Scientist: An arginine sits on a helix of the target, with two more arginines just beyond it and several glutamates just before. The protein is a MarR family transcriptional regulator for hemolysin, from Nitrobacteraceae.

Its sequence is: MPPSQSHIHAEIGRLITRLGRIWRRESDQALSDHGLSYATAIPLLVLSRQGENVRQGVLADELGIEGPSLVRLIDLLESEGLVERREDPTDRRAKTLHLTVSGEAKVEETNRVLRRVRASLLKDIGSEELAVTFETLQRIEQRASRLQHAKSVQGKTPAGKTPAGKTAADKTAAEAR

The starting minibinder, 63 residues long, is: SGRFRRIERLALREAKARIRGAGERLAARLEAGEITEAEYSRLFAEEVAEIQRFRAEMLRASQ

Computed backbone of the complex, before any changes:
């Protein structure tokens, strides 16, 4: 028996949120079993995508972290032999970051582990069902993004009051009855 | 030197490509049931070690 549209509207946001937490937890557990935390794995993937001579500021921007957290992260990665700092020969105050060969190998292990987590979580879902689900989620994300952009043009919303929540309430008021 | 740093960057790029290729080949064999997880880990480590030795030889020859 398929669930009612009313039920879907009431629950889909909670479901997405719970799945996000579950997905992160399963990823953290799997990475831990292979000697990497989620917190260190993402920086390695960022460095791999960025290539050579990555300035620390670029890494910080991509990760959304600053200051002491960045320093501690880089120190940890370097202590594990996964990353090296190098001086810029034209500016001794500038440091760049490289993945070592061991760092690249760890990136490949990280990618394999995460692929297996995804395969496990998606195992019983047919390819057509998954494609429709993915497209539906993309449409929701794009709608939320456009609504957020429209609100940013009007003015910024204080922390804790998201335009997406009000937009969902407005549509619900118009149609959920 | 500038030349050595360029050779170092090219050698690292080549090592990265070979590591990715090794990972992909071994993952396909694992998924096909041809090797176990333990065998995957051992074989991948062996390929990484060989790639590292080759890179070290290239850098030495460039000095």
């Amino acid at each position: 028996m398929p669930p009612s549209q009313s039920h879907i509207h009431a629950e889909i946001g909670r479901l997405i949120t719970r799945l996000g937490r579950i997905w992160r937890r399963e990823s953290d557990q799997a990475l831990s079993d292979h000697g990497l935390s989620y917190a260190t794995a993402i920086p390695l993937l960022v460095l791999s995508r960025q290539g050579e001579n990555v300035r620390q500021g670029v890494l910080a921007d991509e990760l959304g972290i600053e200051g002491p957290s960045l320093v501690r992260l880089i120190d940890l990665l370097e202590s594990e032999g996964l990353v090296e700092r190098r001086e810029d020969p034209t500016d001794r105050r500038a440091k760049t970051l490289h993945l070592t060969v061991s760092g690249e190998a760890k990136v490949e292990e990280t990618n394999r582990v995460l692929r297996r987590v995804r395969a496990s979580l998606l195992k019983d879902i047919g390819s057509e069902e998954l494609a429709v689900t993915f497209e539906t989620l993309q449409r929701i994300e794009q709608r939320a993004s456009r609504l957020q952009h429209a609100k940013s043009v009007q003015g910024k919303t204080p922390a804790g009051k998201t335009p997406a929540g009000k937009t969902a309430a407005d549509k619900t008021a118009a149609e959920a009855r | 030197s500038g030349r050595f740093r360029r050779i170092e960057r090219l050698a690292l790029r080549e090592a990265k490509a070979r590591i990715r290729g090794a990972g992909e080949r071994l993952a396909a064999r694992l998924e096909a049931g041809e090797i176990t997880e333990a065998e995957y880990s051992r074989l991948f480590a062996e390929e990484v070690a060989e790639i590292q030795r080759f890179r070290a030889e290239m850098l030495r020859a460039s000095q």

How do they meet?

Colleague: The structures and binding outcomes here are all computed, and none is measured. Your arginine is target Arg112, contacted by Glu37 and Tyr40 on the binder's second helix. The binder's first helix lies against target Val101, Glu104, Ala105 and Glu108. Each design is compared with the baseline, meaning the best design so far.

Scientist: What's the binding verdict on p.Tyr40Leu?

Colleague: Indifferent: no real change is predicted. Binder Tyr40 rests against target Arg112, and leucine does the same. That suggests a smaller nonpolar side chain can cover the arginine about as well as an aromatic ring. The baseline keeps Tyr40.

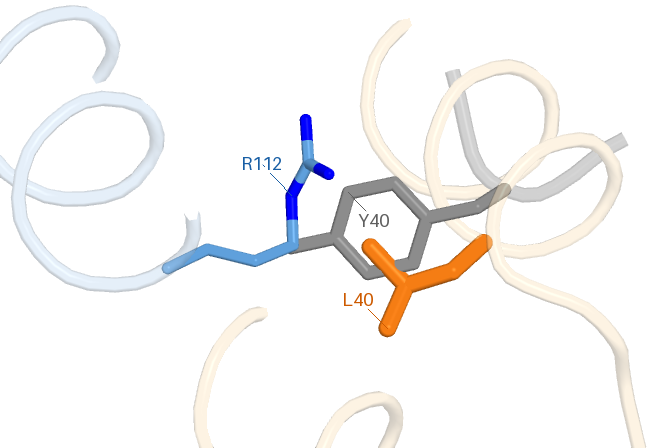
The p.Tyr40Leu replacement beside target Arg112, with the old side chain gray, the new one orange and the target's residues blue. Here and below, any dashes link polar atoms that lie close in one sampled model; the text goes by what most predictions agree on, which may be fewer bonds.

Scientist: Is p.Phe44Leu worth synthesizing if I want tighter binding?

Colleague: Likely yes, as it is predicted to bind better. On the binder's second helix, Phe44 lies against target Ala105, Glu108 and Glu109, which leucine only grazes. Elsewhere, binder Arg20 gains contact with target Glu104, and binder Leu30 with target Arg112. Target Arg86 loses both a salt bridge to binder Glu8 and an unfavorable approach by binder Arg55. Perhaps less bulk lets the helices settle differently. This becomes the baseline.

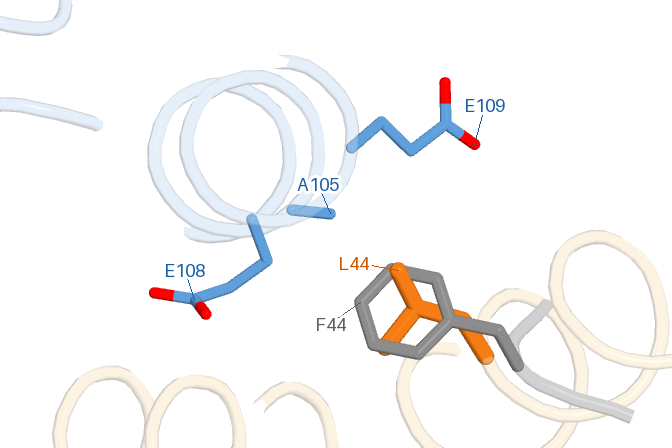
The p.Phe44Leu replacement with target Ala105, Glu108 and Glu109.

Scientist: How would p.Leu30Trp change engagement with the target?

Colleague: It strengthens the predicted engagement. Leu30, on the binder's first helix, touches target Arg112, while tryptophan reaches target Arg116 too. Binder Glu37 loses its salt bridge to Arg116 but settles against Arg112. A broad aromatic ring suits arginine's flat, charged end, which may explain the gain. Trp30 is carried forward.

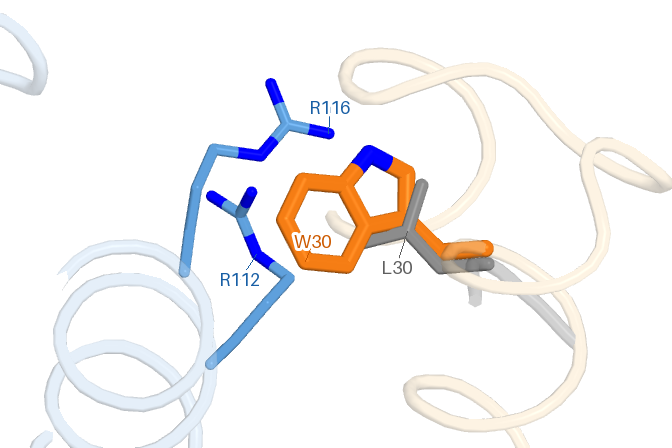
The p.Leu30Trp replacement with target Arg112 and Arg116.

Scientist: Characterize the effect of p.Glu31Arg on binding.

Colleague: Unfavorable: predicted binding suffers greatly. Glu31, on the binder's first helix, only brushes target Arg115, and the variant has no reliable placement on the target. A positive charge facing this arginine cluster is plausibly repelled. Glu31 stays.

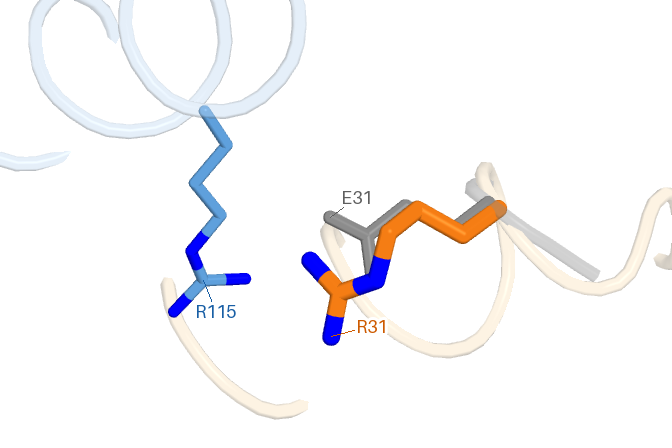
The p.Glu31Arg variant laid onto the baseline pose, near target Arg115.

Scientist: And the verdict on p.Glu31Tyr?

Colleague: Computed binding is about the same. Tyrosine lies against target Arg115 more fully than glutamate does, and binder Lys16 gains a salt bridge to target Glu52. However, among other shifts, binder Ile19 trades target Val101 and Ala105 for Glu108. The gains and losses may cancel, and the baseline stands.

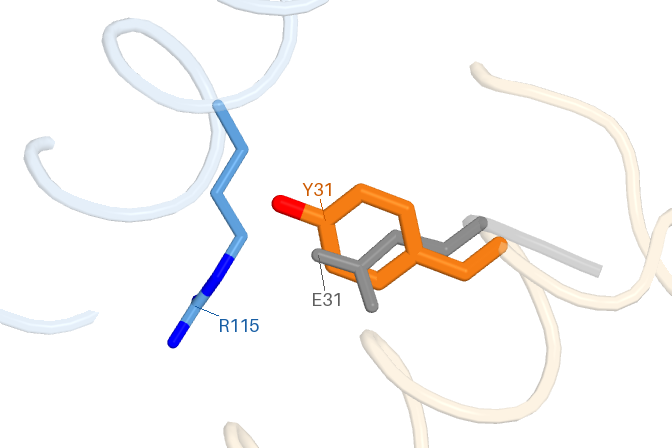
The p.Glu31Tyr replacement near target Arg115, with the old binder laid onto the new pose.

Scientist: Would p.Lys16Glu be worth making?

Colleague: No, it is predicted to bind far worse. Lys16, on the binder's first helix, lies along target Leu99 and Glu104 and hydrogen bonds to the Leu99 backbone. The variant yields no trustworthy complex. Glutamate cannot donate that bond and brings negative charge toward Glu104, either of which could matter. The baseline keeps lysine.

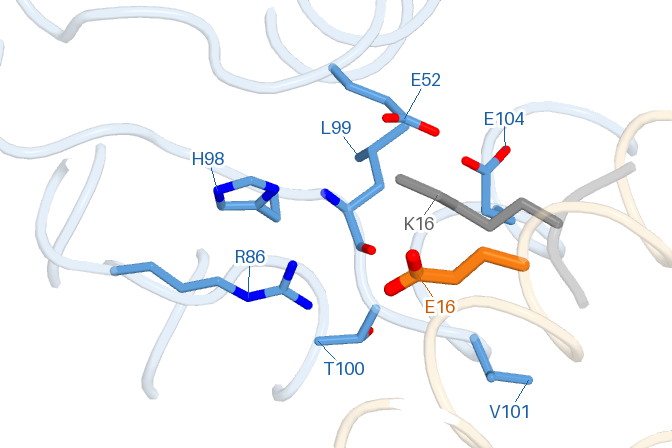
The p.Lys16Glu replacement with target residues including Glu52, Leu99 and Glu104.

Scientist: What does p.Ile19Val do to engagement?

Colleague: It is expected to strengthen it. Ile19, on the binder's first helix, touches target Val101, Glu104 and Ala105, and valine keeps Glu104 and Ala105. Salt bridges form from binder Lys16 to target Glu52 and from binder Glu37 to target Arg116. Trimming one carbon may let those charged pairs close up. This design is the new baseline.

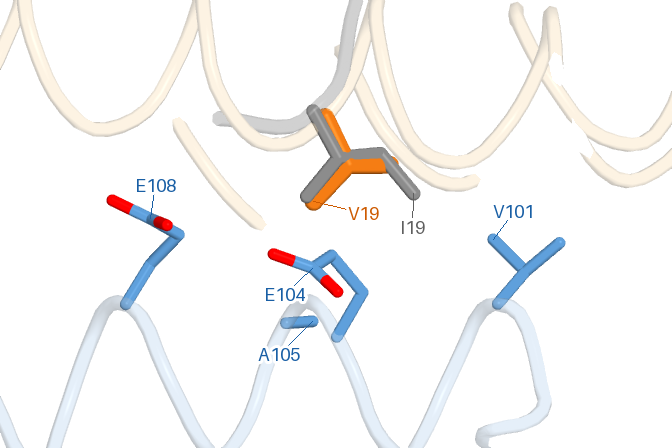
The p.Ile19Val replacement with target Val101, Glu104, Ala105 and Glu108.

Scientist: How would you characterize p.Glu37Asp?

Colleague: Neutral: modelled binding is essentially unaltered. The shorter aspartate keeps the salt bridges to target Arg112 and Arg116, but loses the packing against Arg112 and a hydrogen bond to target His34. Binder Ser41 gains a hydrogen bond to target Glu109. Either acid seems able to serve these arginines. Glu37 remains.

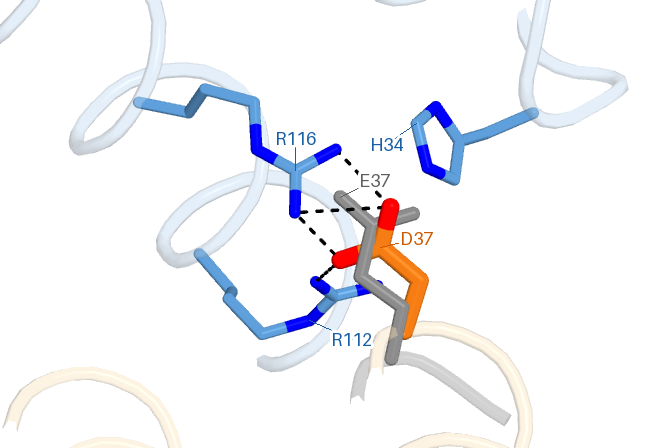
The p.Glu37Asp replacement with target His34, Arg112 and Arg116.

Scientist: What's the verdict on p.Leu12Phe, p.Arg13Lys and p.Glu31Asp together?

Colleague: Unfavorable: much weaker predicted binding. In the baseline's first helix, Leu12 rests on target His98, Arg13 skims target Glu52, and Glu31 now forms a salt bridge with target Arg115. The variant cannot be placed with confidence. Each replacement looks conservative, and their effects cannot be separated here, so none takes the blame alone. All are left behind.

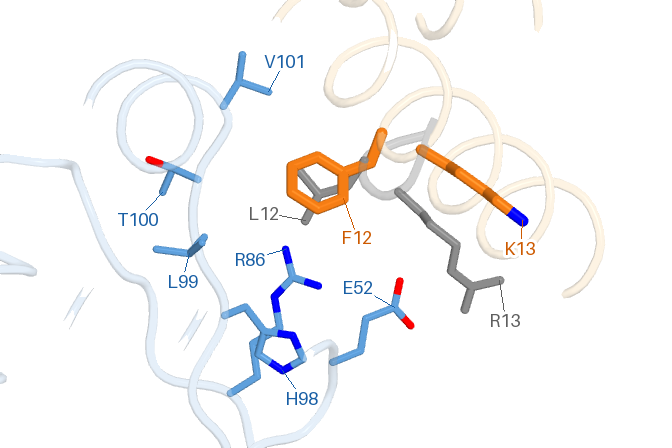
The p.Leu12Phe and p.Arg13Lys replacements with target residues including Glu52, Arg86 and His98.

Scientist: Is p.Arg20His worth synthesizing for tighter binding?

Colleague: Probably not; predicted binding looks unchanged. Arg20, on the binder's first helix, lies across target Glu104 and Glu108, forming a salt bridge with Glu104. Histidine keeps the Glu108 contact and adds a hydrogen bond there, which may compensate. Target Glu52 also switches partners, from binder Lys16 to binder Arg13. The baseline retains Arg20.

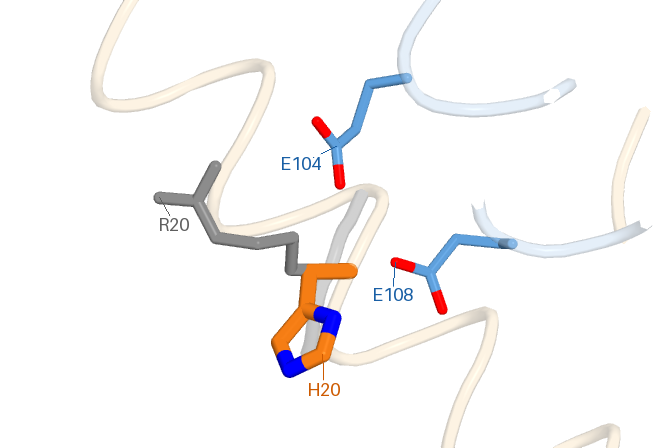
The p.Arg20His replacement with target Glu104 and Glu108.

Scientist: How would p.Lys16Asp alter engagement?

Colleague: It sharply weakens computed engagement. Binder Lys16 now pairs with target Glu52, bonds to the target's Leu99 backbone, and lies along its Leu99, Thr100 and Glu104. With aspartate, no dependable pose emerges. As with glutamate, an acid probably fits poorly among the target's own acids. Lysine stays.

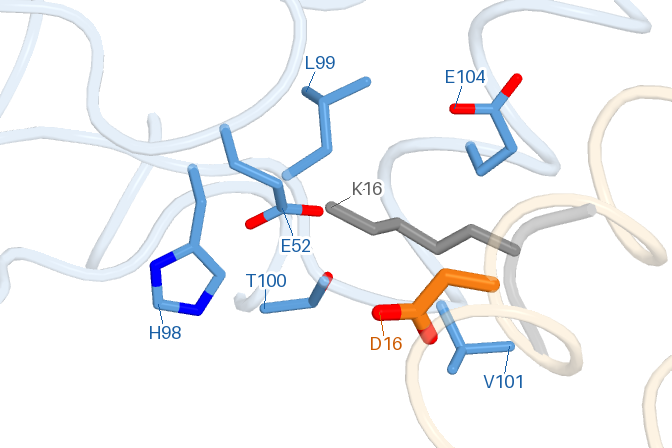
The p.Lys16Asp variant laid onto the baseline pose, near target Glu52, Leu99, Thr100 and Glu104.

Scientist: Describe the effect of p.Val19Phe.

Colleague: Predicted binding suffers badly. Binder Val19 sits against target Glu104 and Ala105, whereas the phenylalanine design has no convincing bound arrangement. The helices likely approach too closely here to admit a ring. Valine is kept.

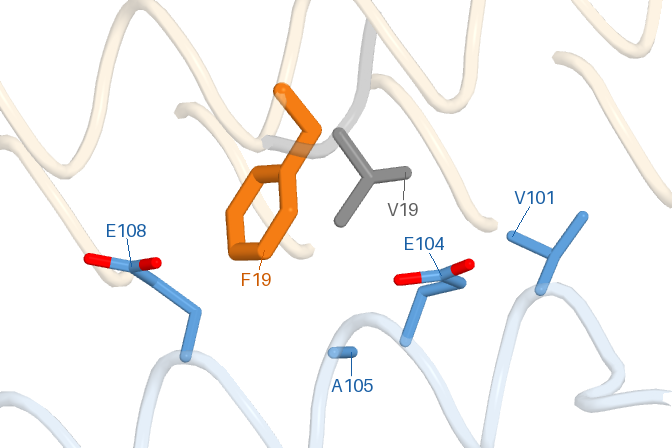
The p.Val19Phe replacement with target Val101, Glu104, Ala105 and Glu108.

Scientist: What's the binding verdict on p.Lys16Tyr?

Colleague: Unfavorable, with far weaker binding expected. The variant's position is too uncertain to say what replaces lysine's bonds to target Glu52 and Leu99. Tyrosine is neutral, so repulsion alone cannot explain the losses at this position. A flexible, positive side chain may be what matters. The baseline is unchanged.

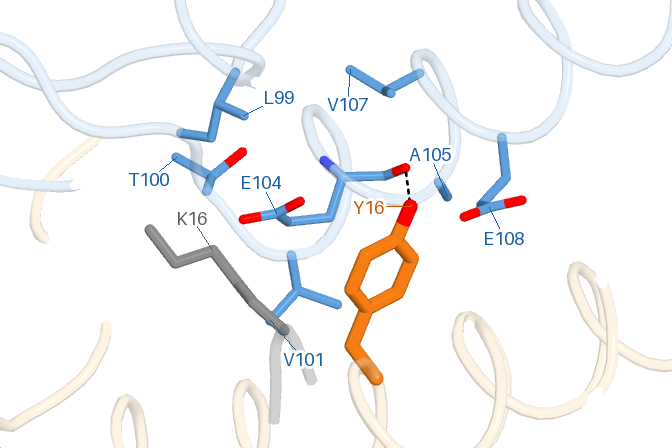
The p.Lys16Tyr replacement with target residues including Leu99, Thr100 and Glu104.

Scientist: Is p.Lys16Arg worth making, then?

Colleague: Probably not, since predicted binding is about level. Arginine gives up the bonds to target Glu52 and the Leu99 backbone, but still lies along target Leu99 and Glu104 and forms a salt bridge with Glu104. Binder Arg13 picks up target Glu52. This suggests that a long, positive side chain matters more than its exact partner. Lys16 remains in the baseline.

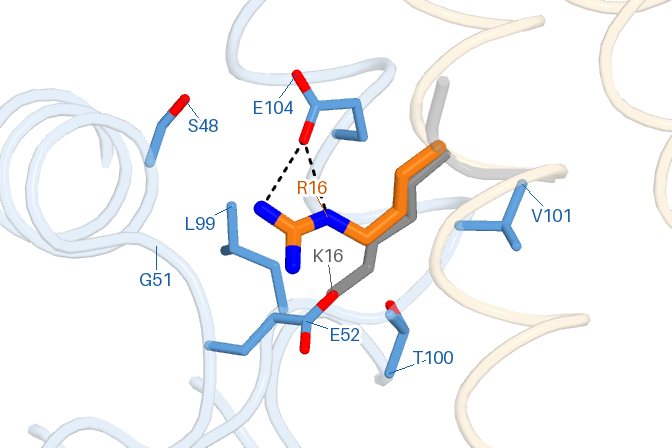
The p.Lys16Arg replacement with target residues including Glu52, Leu99 and Glu104.

Scientist: How would p.Val48Lys change engagement?

Colleague: It greatly weakens the modelled engagement. Val48, on the binder's second helix, makes only glancing contact with target Val101 and Ala105, yet the lysine design finds no credible pose. A long, charged side chain may be hard to accommodate against that nonpolar patch. Val48 stays.

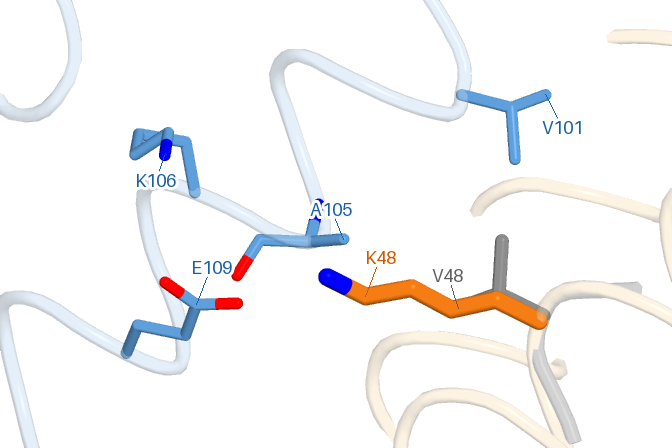
The p.Val48Lys variant laid onto the baseline pose, near target Val101, Ala105, Lys106 and Glu109.

Scientist: Characterize p.Val19His for me.

Colleague: Unfavorable: computed binding falls steeply. Valine's fit against target Glu104 and Ala105 gives way to an uncertain pose. Histidine is more polar than phenylalanine but fares similarly, which points to ring bulk as the likely shared problem. The baseline keeps Val19.

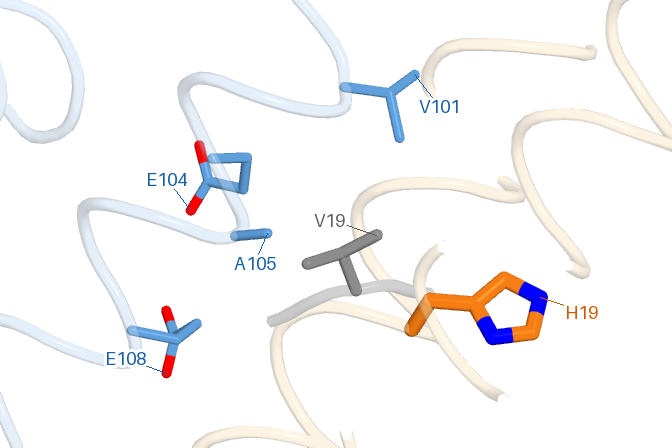
The p.Val19His variant laid onto the baseline pose, near target Val101, Glu104, Ala105 and Glu108.

Scientist: What's the verdict on combining p.Leu10Phe, p.Ala27Tyr and p.Trp30Leu?

Colleague: Favorable: stronger binding is predicted. All three lie on the binder's first helix. Position 10 has no stable target contact before or after. Binder Ala27 scarcely reaches target Arg115, whereas tyrosine lies against both Arg112 and Arg115. Binder Leu30 keeps target Arg112 but gives up Arg116.

Elsewhere, binder Ser41 hydrogen bonds to target Glu109, and binder Glu24 pairs with target Arg115, though it also nears the like-charged target Glu108. Binder Tyr40 loses a hydrogen bond to that glutamate's backbone. The new tyrosine may take over tryptophan's role of covering arginines, but no design isolates it. All three replacements enter the baseline.

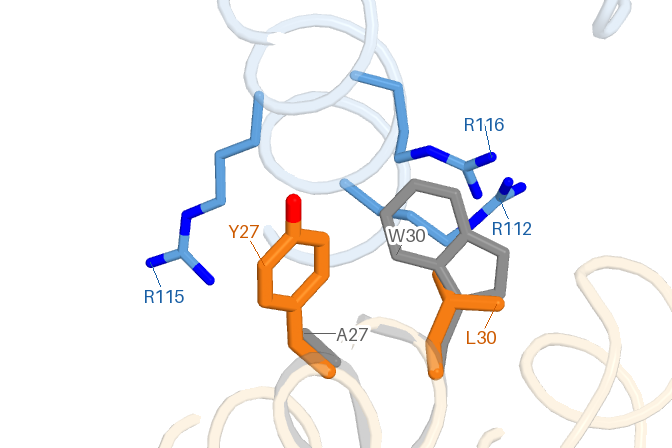
The p.Trp30Leu and p.Ala27Tyr replacements with target Arg112, Arg115 and Arg116.

Scientist: Which design is best overall?

Colleague: That one, with a confidently modelled interface and far better predicted binding than the start. It carries p.Leu10Phe, p.Ile19Val, p.Ala27Tyr and p.Phe44Leu, with position 30 back at leucine.

Its sequence is: SGRFRRIERFALREAKARVRGAGERLYARLEAGEITEAEYSRLLAEEVAEIQRFRAEMLRASQ

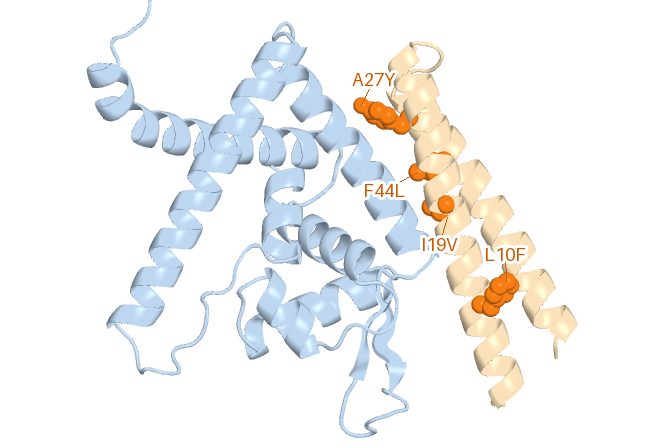
The whole final complex, with the target pale blue, the binder pale orange and side chains that differ from the start as orange spheres.

Scientist: So what does this target want from a binder?

Colleague: The predictions favor matching three regions. Near target Glu52, Leu99 and Glu104, they favor lysine or arginine at binder position 16. Nearby, binder position 20 can meet the target's glutamates with arginine or histidine.

Around target Ala105, they favor modest nonpolar side chains on the binder: valine over isoleucine at 19, and leucine over phenylalanine at 44.

At target Arg112, Arg115 and Arg116, they favor acids alongside side chains that cover the arginines. On the binder, that means glutamate or aspartate at 37, tyrosine or leucine at 40, and an aromatic ring on the first helix, either Trp30 or, with less direct evidence, Tyr27.

They argue against an acid or tyrosine at binder position 16, a ring at 19, and the combined replacements at 12, 13 and 31. They also disfavor arginine at 31 and lysine at 48, so even a position in light contact needs care before it is given a positive charge.